# Design review: an antibody Fv against an Emticicia LytTR family transcriptional regulator

The target was a LytTR family transcriptional regulator from Emticicia.

Target sequence: MEKLNTIHLGGRKELPPEQIVMLKADSNYTNVYLQNGTSFIVATNLGELARRVKHLAFFRPNRSIVINLEHLKLFNTEDLQIEMQNEEVVSLSRRRTKKFKRYYRVFSQENPR

Starting Fv, numbered sequentially along each chain: VH: QVQLQQPGTDLVKPGASVKLSCKASGYISSYFGIHWVKQRPGQGLEWIGNIFPSSGGTNQNEKFKNKATLTVDKSSSTAYMHLSSLTSEDSAVYYCAILGYDIDYWGQGTTLTVSS VL: DIVMTQSQKFMSTSVGDRVSVTCKASQNVDDDLAWYQQKPGQSPKALIYSASKRYSGVPDRFTGSGSGTDFTLTISDVQSEDLTEYFCEQDDDMLYTFGGGTKLEIK

The predicted pose of the binder on its target:
């Protein structure tokens, strides 16, 4: 039975995308933060995971973080800070700002169309 | 198996509107964007936009912002593209697609003919 | 908007040859570049993602290279089934843009 509803994170870890709030680099490992408040580490580096989720509703605001766009809470344009629904705050690199503003319009309620 | 089903043809009159459908079969995450692509006879591929079923959020080529409206019905796993104010320039094959990291699923395309 | 230019609309080649299809982006797209093949009457088929990585089942004779603004699809040992059309596509800014296409023809 073929399914396309989970992300392979490394080892034996596969999760539905909606459970993942963000991915955070830790050297060559990646910390996976879940919506239930728990986290775990995988041996797959962030760059590879970023490629796996590129075409999903995820975004890489800087080289250390990938966020789930469906778990956005707030974007502060003055200091380029992104607050996630789990209250984590991540920095948006200046180079990524133009791209993120388009993503933010798509996935926020500020522009409903 | 993941498949995208599109009607083969549709014939409409100038000035009318049409709603093209793309039904996904198989278990596909709502986090994948569903893309729409236009191809006029003998011409290249032109990206229209995509829609993310998870949020209903859309990205569209600015060229099509007043022509195409993208929607999705998650309960039926069906994406829709509404084309308005049809002219002969809208006569084309319209593909839907799911594109990913190493994933590439295309519908067979709907041939739309706009003729009086 | 990012414009993708395939400067050669038609290219002549022979079975067994090596041919390179080029694609130029109007601004930096990093490695966010894909290549598609389309045979007459068929849907497009992805060949390359991330500028240089092959999709599963794509023959080794297809290789992608480049980054930034200049990209190349190279077909070594051209087969008769390769004499069809190729499109580049960028997705760097969540807005997808296809190149105009390049048709490979028998020399």
């Amino acid at each position: 039975m073929e399914k396309l509803n989970t992300i392979h994170l490394g080892g034996r870890k596969e999760l539905p995308p909606e459970q993942i709030v963000m991915l955070k680099a830790d050297s060559n490992y990646t910390n996976v933060y879940l919506q239930n408040g728990t986290s775990f580490i995988v041996a797959t580096n962030l760059g590879e995971l970023a490629r796996r989720v590129k075409h999903l509703a995820f975004f890489r605001p800087n080289r250390s973080i990938v966020i789930n766009l469906e778990h956005l809470k707030l974007f502060n344009t003055e200091d380029l800070q992104i607050e996630m629904q789990n209250e984590e705050v991540v920095s948006l690199s200046r180079r990524r700002t133009k791209k993120f503003k388009r993503y933010y319009r798509v996935f926020s309620q500020e522009n409903p169309r | 198996q993941v498949q995208l089903q599109q009607p083969g043809t549709d014939l409409v009159k100038p000035g009318a509107s049409v709603k093209l459908s793309c039904k996904a079969s198989g278990y596909i995450s709502s986090y994948f964007g569903i893309h729409w692509v236009k191809q006029r006879p003998g011409q290249g591929l032109e990206w229209i936009g995509n829609i993310f079923p998870s949020s209903g959020g859309t990205n569209q080529n600015e060229k099509f912002k007043n022509k195409a409206t993208l929607t999705v019905d998650k309960s039926s796993s069906t994406a829709y593209m509404h084309l308005s104010s049809l002219t002969s320039e809208d006569s084309a094959v319209y593909y839907c697609a799911i594109l990913g990291y190493d994933i590439d699923y295309w519908g067979q395309g709907t041939t739309l003919t706009v003729s009086s | 908007d990012i414009v993708m230019t395939q400067s050669q609309k038609f290219m002549s080649t022979s079975v067994g040859d090596r041919v390179s299809v080029t694609c130029k982006a109007s601004q930096n797209v990093d490695d966010d570049l894909a290549w598609y093949q389309q045979k007459p009457g068929q849907s497009p088929k992805a060949l390359i993602y991330s500028a240089s990585k092959r999709y599963s089942g794509v023959p080794d004779r297809f290789t992608g290279s480049g980054s930034g603004t200049d990209f190349t699809l190279t077909i070594s040992d051209v087969q008769s089934e390769d004499l069809t059309e190729y499109f580049c596509e960028q997705d760097d800014d969540m807005l997808y843009t296809f190149g105009g296409g390049t048709k490979l023809e028998i020399k």

All structures and binding outcomes here came from prediction, not from measurement.

Round 1. Heavy-chain p.Tyr27Phe + p.Phe52Ser altered two aromatics. Tyr27, in CDR-H1, had rested against target Lys3 and paired backbones with target Leu4; Phe52, in CDR-H2, had covered target Leu56 and Phe107. Carrying both mutations, the binder was predicted to bind far worse than the starting design, which remained the baseline. No reliable binding pose emerged. Removing the ring from a hydrophobic patch was a plausible cause, though neither mutation was tested alone.

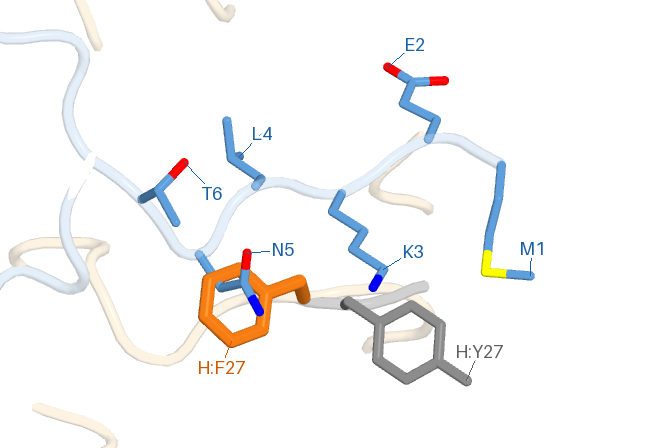
Heavy-chain p.Tyr27Phe overlaid on the earlier pose near target Lys3 and Leu4, with the old side chain gray, the new one orange and target residues blue. Throughout, dashed lines are the polar contacts of just the one model drawn; the text counts only contacts that most of the models share.

Round 2. Heavy-chain p.Gly57Ala added a methyl group in CDR-H2, where glycine had grazed target Val106. Once it was made, the binder was expected to grip the target more tightly, and this became the baseline. Ala57 settled against target Phe107. The added hydrophobic contact probably outweighed those lost elsewhere with target Leu56 and Glu70.

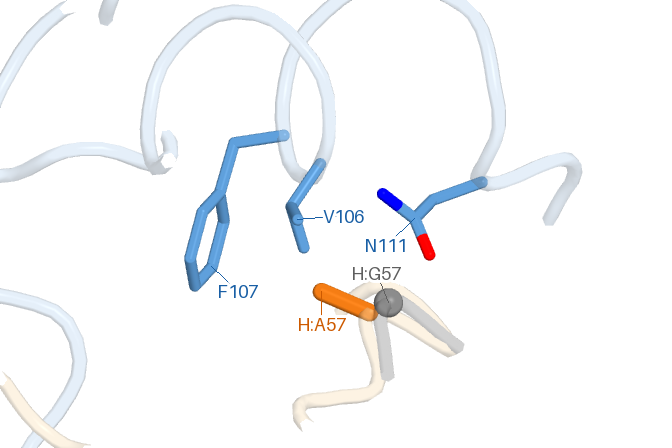
Heavy-chain p.Gly57Ala beside target Val106 and Phe107.

Round 3. Heavy-chain p.Tyr31Phe + light-chain p.Lys53Ser changed CDR-H1 and CDR-L2. Tyr31 had lain against target Pro17, Glu18, Ala57 and Phe58 and hydrogen-bonded to target Asn68 and Glu70. Lys53 had formed a salt bridge with target Glu48, near target Arg51. The predicted hold was far looser, and both mutations were dropped. The variant could not be placed with confidence, leaving no contacts to explain the loss or assign it to either mutation.

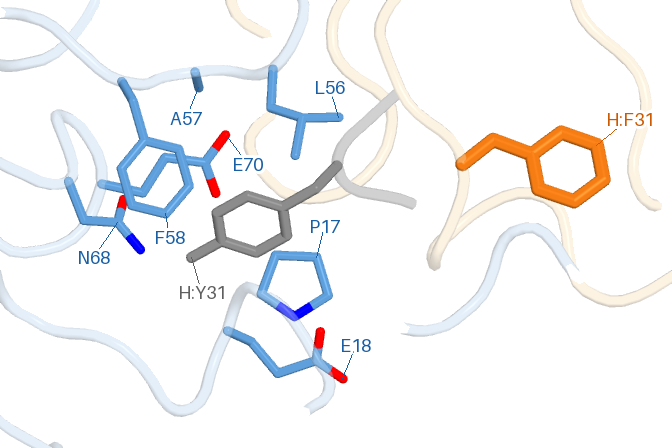
Heavy-chain p.Tyr31Phe overlaid on the earlier pose among target Pro17, Glu18, Asn68 and Glu70.

Round 4. Heavy-chain p.Thr58Ala trimmed a CDR-H2 residue that had only brushed target Val106. Introduced into this binder, it was neutral for computed binding and was not kept. Alanine was equally peripheral. The salt bridge from light-chain Lys53 to target Glu48 disappeared, apparently at little cost.

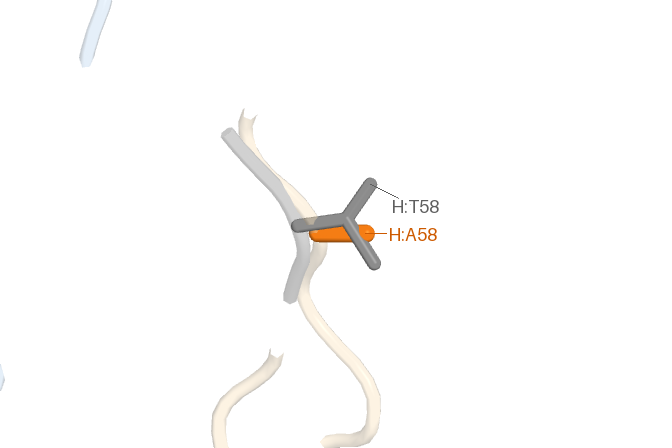
Heavy-chain p.Thr58Ala, with no target residue near enough to draw.

Round 5. Heavy-chain p.Phe52Arg + p.Ser54Leu both lay in CDR-H2. Phe52 had contacted target Leu56, Ala57 and Phe107, while Ser54 had hydrogen-bonded to target Glu70. Carrying the pair, the binder was predicted to bind far worse than the baseline, which stood. No dependable pose was found. A charge on a hydrophobic patch, a nonpolar group facing a carboxylate, or both could have been responsible.

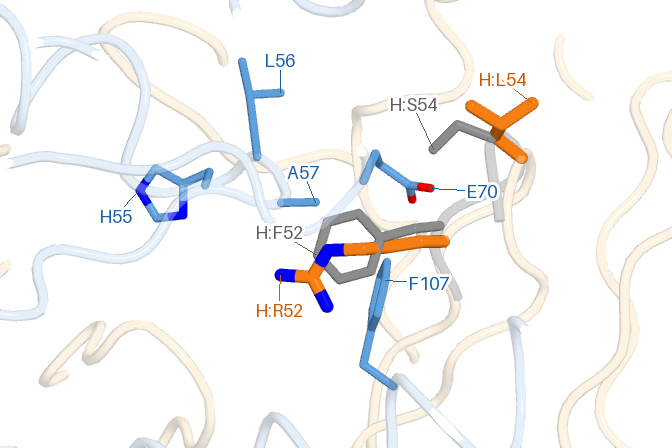
Heavy-chain p.Phe52Arg + p.Ser54Leu with target Leu56, Glu70 and Phe107.

Round 6. Heavy-chain p.Tyr31Leu + p.Phe32Tyr changed neighbors in CDR-H1. Tyr31 had occupied the site lined by target Pro17, Glu18, Asn68 and Glu70, and Phe32 had touched target Leu4 and Leu56. Once both were made, the modelled grip was tighter, giving a new baseline. Leu31 gave up the tyrosine's hydrogen bonds but reached target Leu56 and paired backbones with target Ala57; Tyr32 kept the same partners. Heavy-chain Tyr27 and Ser29 gained hydrogen bonds to target Asn5 and Glu18, respectively. Together, the mutations may have seated the whole loop better.

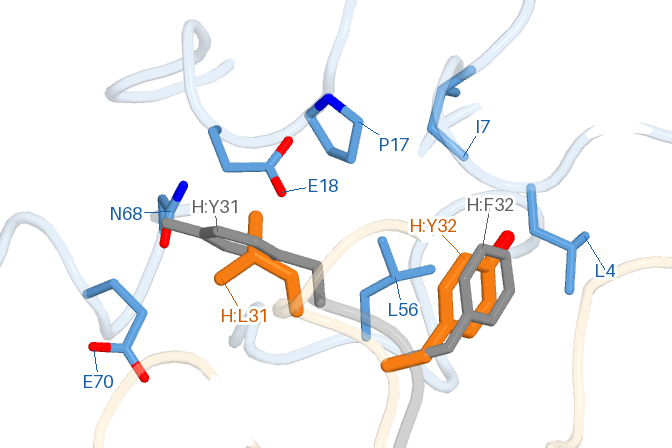
Heavy-chain p.Tyr31Leu + p.Phe32Tyr among target Leu4, Pro17, Glu18 and Leu56.

Round 7. Heavy-chain p.Phe52Tyr + p.Ile103Phe enlarged two side chains. Phe52 had leaned on target Ala57 and Phe107, and Ile103, in CDR-H3, had skimmed target Glu2. The predicted hold was neither tighter nor looser, so the baseline stayed. Tyr52 preserved its contacts and Phe103 met target Leu4. Retaining a ring at position 52 likely explained the tolerance there.

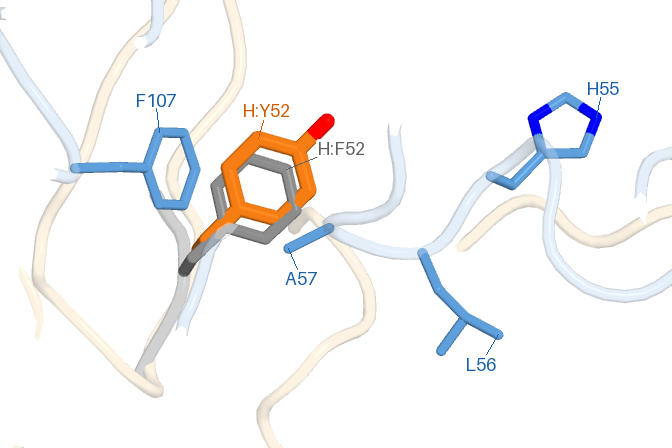
Heavy-chain p.Phe52Tyr beside target Leu56, Ala57 and Phe107.

Round 8. Heavy-chain p.Tyr101Arg + light-chain p.Leu95Glu put charges into CDR-H3 and CDR-L3. Tyr101 had hydrogen-bonded to target Glu48 and lain along target Arg51 and Arg52; Leu95 had touched target Arg102. Introduced together, they were neutral for predicted binding and were not retained. Arg101 formed a salt bridge with target Glu48, and Glu95 another with target Arg102. The cost of stripping water from these charges, plus repulsion from target Arg52, may have cancelled the benefit.

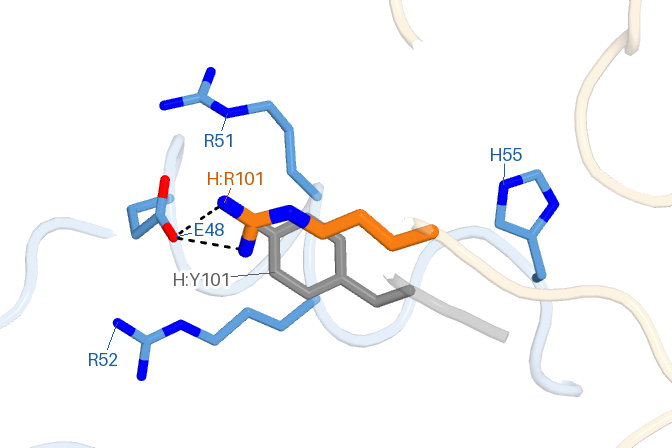
Heavy-chain p.Tyr101Arg with target Glu48, Arg51 and Arg52.

Round 9. Light-chain p.Asp30Glu lengthened a CDR-L1 residue that had no consistent target contact. Carrying it, the binder was computed to bind like the baseline, which was kept. Glu30 just reached target Arg95, probably too marginally to matter.

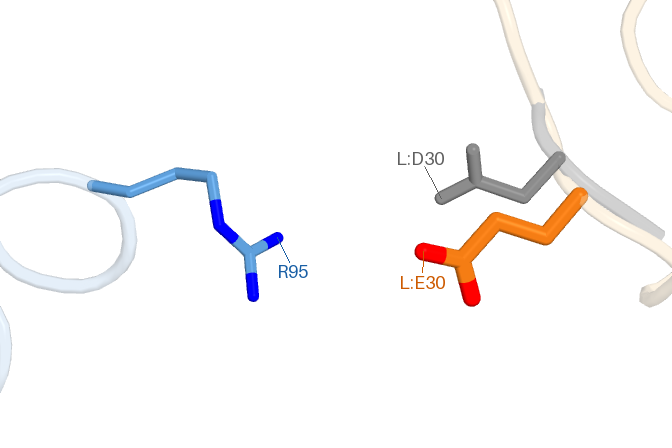
Light-chain p.Asp30Glu near target Arg95.

Round 10. Heavy-chain p.Leu99Pro + light-chain p.Leu95Pro placed prolines in CDR-H3 and CDR-L3. Leu99 had grazed target His55, and Leu95 had rested on target Arg102. Once both were made, the binder was expected to grip about as tightly as the baseline, and neither was adopted. Pro99 pressed against target His55 while Pro95 lost steady contact, possibly an even trade.

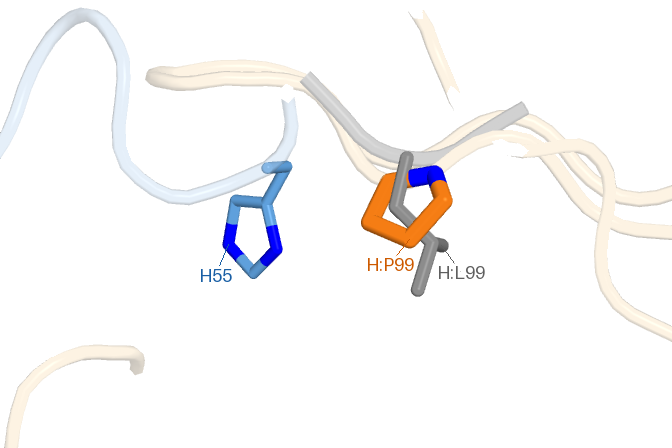
Heavy-chain p.Leu99Pro next to target His55.

Round 11. Heavy-chain p.Leu31Thr + p.Tyr101Asp introduced smaller, more polar residues. Leu31 had contacted target Pro17, Glu18, Leu56 and Glu70, and Tyr101 had engaged target Glu48, Arg51 and Arg52. The predicted hold was looser, and the pair was discarded. Thr31 no longer reached target Pro17 or Glu70. Asp101 exchanged the ring's contacts for a salt bridge with target Arg51 and a hydrogen bond to target His55. Reduced packing at either site may have been the cause.

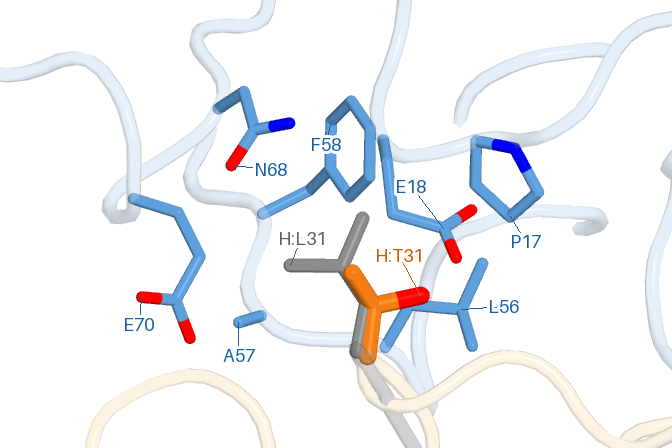
Heavy-chain p.Leu31Thr among target Pro17, Glu18, Leu56 and Glu70.

Round 12. Heavy-chain p.Ser29Asn replaced a CDR-H1 serine that had paired backbones with target Leu4, touched target Pro17 and hydrogen-bonded to target Glu18. Introduced alone, it was a setback for modelled binding and was dropped. Asn29 kept the latter two contacts but lost the backbone bond, and heavy-chain Tyr27 lost its own to target Leu4 and Asn5. The larger side chain probably pried the loop away from the target's N-terminal segment.

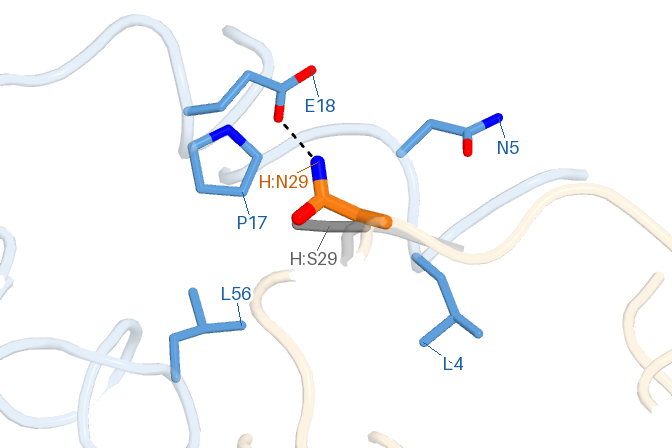
Heavy-chain p.Ser29Asn with target Leu4, Asn5, Pro17 and Glu18.

Round 13. Light-chain p.Leu95Gln made the CDR-L3 residue against target Arg102 polar. Carrying it, the binder was predicted to bind much like the baseline, which remained. Gln95 kept that contact, suggesting that the site did not require a hydrophobic residue.

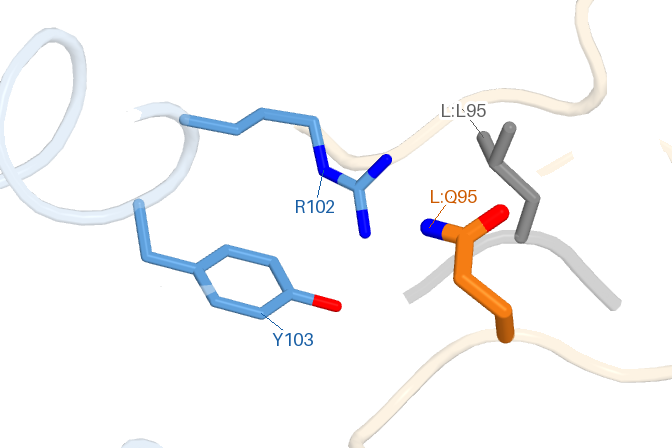
Light-chain p.Leu95Gln beside target Arg102 and Tyr103.

Round 14. Light-chain p.Met94Ile put a branched residue in CDR-L3, where methionine had spanned target Tyr103 and Phe107. Once it was made, the computed grip was about as tight as before, and the baseline stood. Ile94 retained only target Tyr103, so the other contact seemed dispensable here.

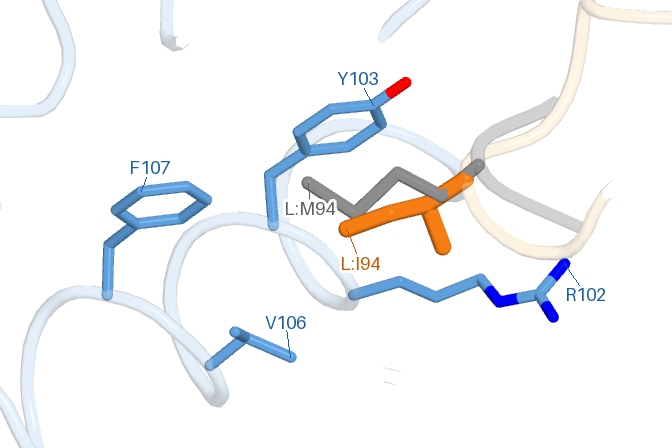
Light-chain p.Met94Ile near target Tyr103 and Phe107.

Round 15. Heavy-chain p.Ser30Gly + light-chain p.Lys53Arg changed CDR-H1 and CDR-L2. Ser30 had hydrogen-bonded to target Glu18, and Lys53 had lain against the like-charged target Arg51. The predicted hold was tighter, and both mutations were kept. Arg53 formed a salt bridge with target Glu48 while staying beside target Arg51. Gly30 only skimmed the target, and heavy-chain Ser55 gained contacts with target Glu70. Arginine's reach or glycine's backbone freedom may have helped, but their effects were not separated.

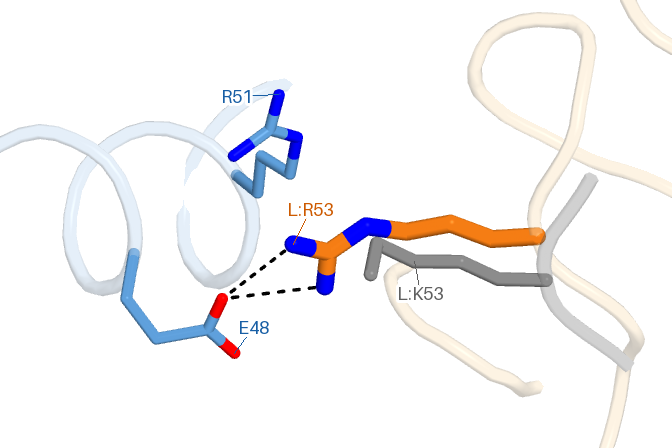
Light-chain p.Lys53Arg with target Glu48 and Arg51.

The best design came from round 15 and was predicted to bind far better than the start, with a confidently modelled interface. It carried heavy-chain p.Ser30Gly + p.Tyr31Leu + p.Phe32Tyr + p.Gly57Ala and light-chain p.Lys53Arg.

Final Fv: VH: QVQLQQPGTDLVKPGASVKLSCKASGYISGLYGIHWVKQRPGQGLEWIGNIFPSSGATNQNEKFKNKATLTVDKSSSTAYMHLSSLTSEDSAVYYCAILGYDIDYWGQGTTLTVSS VL: DIVMTQSQKFMSTSVGDRVSVTCKASQNVDDDLAWYQQKPGQSPKALIYSASRRYSGVPDRFTGSGSGTDFTLTISDVQSEDLTEYFCEQDDDMLYTFGGGTKLEIK

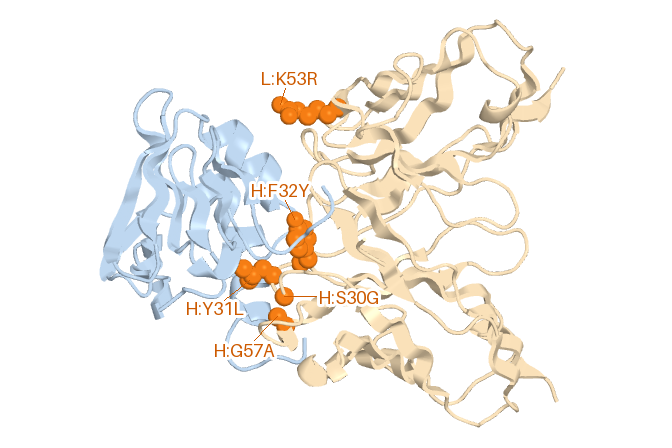
The whole final complex, with the target pale blue, the binder pale orange and side chains that differ from the start as orange spheres.

The predictions favored a heavy-chain CDR-H1 whose backbone paired with target Leu4, Asn5 and Ala57, with a small serine at 29 and Leu31 together with Tyr32. In CDR-H2, they favored an aromatic at 52 and alanine at 57 against the hydrophobic patch around target Phe107, with serines at 54 and 55 bonding to target Glu70. Heavy-chain Tyr101 and light-chain Arg53, the latter introduced with heavy-chain Gly30, faced target Glu48 and Arg51. Light-chain aspartates 32, 91, 92 and 93 met target Lys54, Lys99 and Arg102, although these were never varied.

The models disfavored asparagine at heavy-chain 29, pairs of mutations that removed the ring at heavy-chain 52, heavy-chain Thr31 with Asp101, and heavy-chain Phe31 with light-chain Ser53. Heavy-chain 58 and light-chain 30, 94 and 95 tolerated the substitutions tried without gain, and extra salt bridges did not reliably improve predicted binding.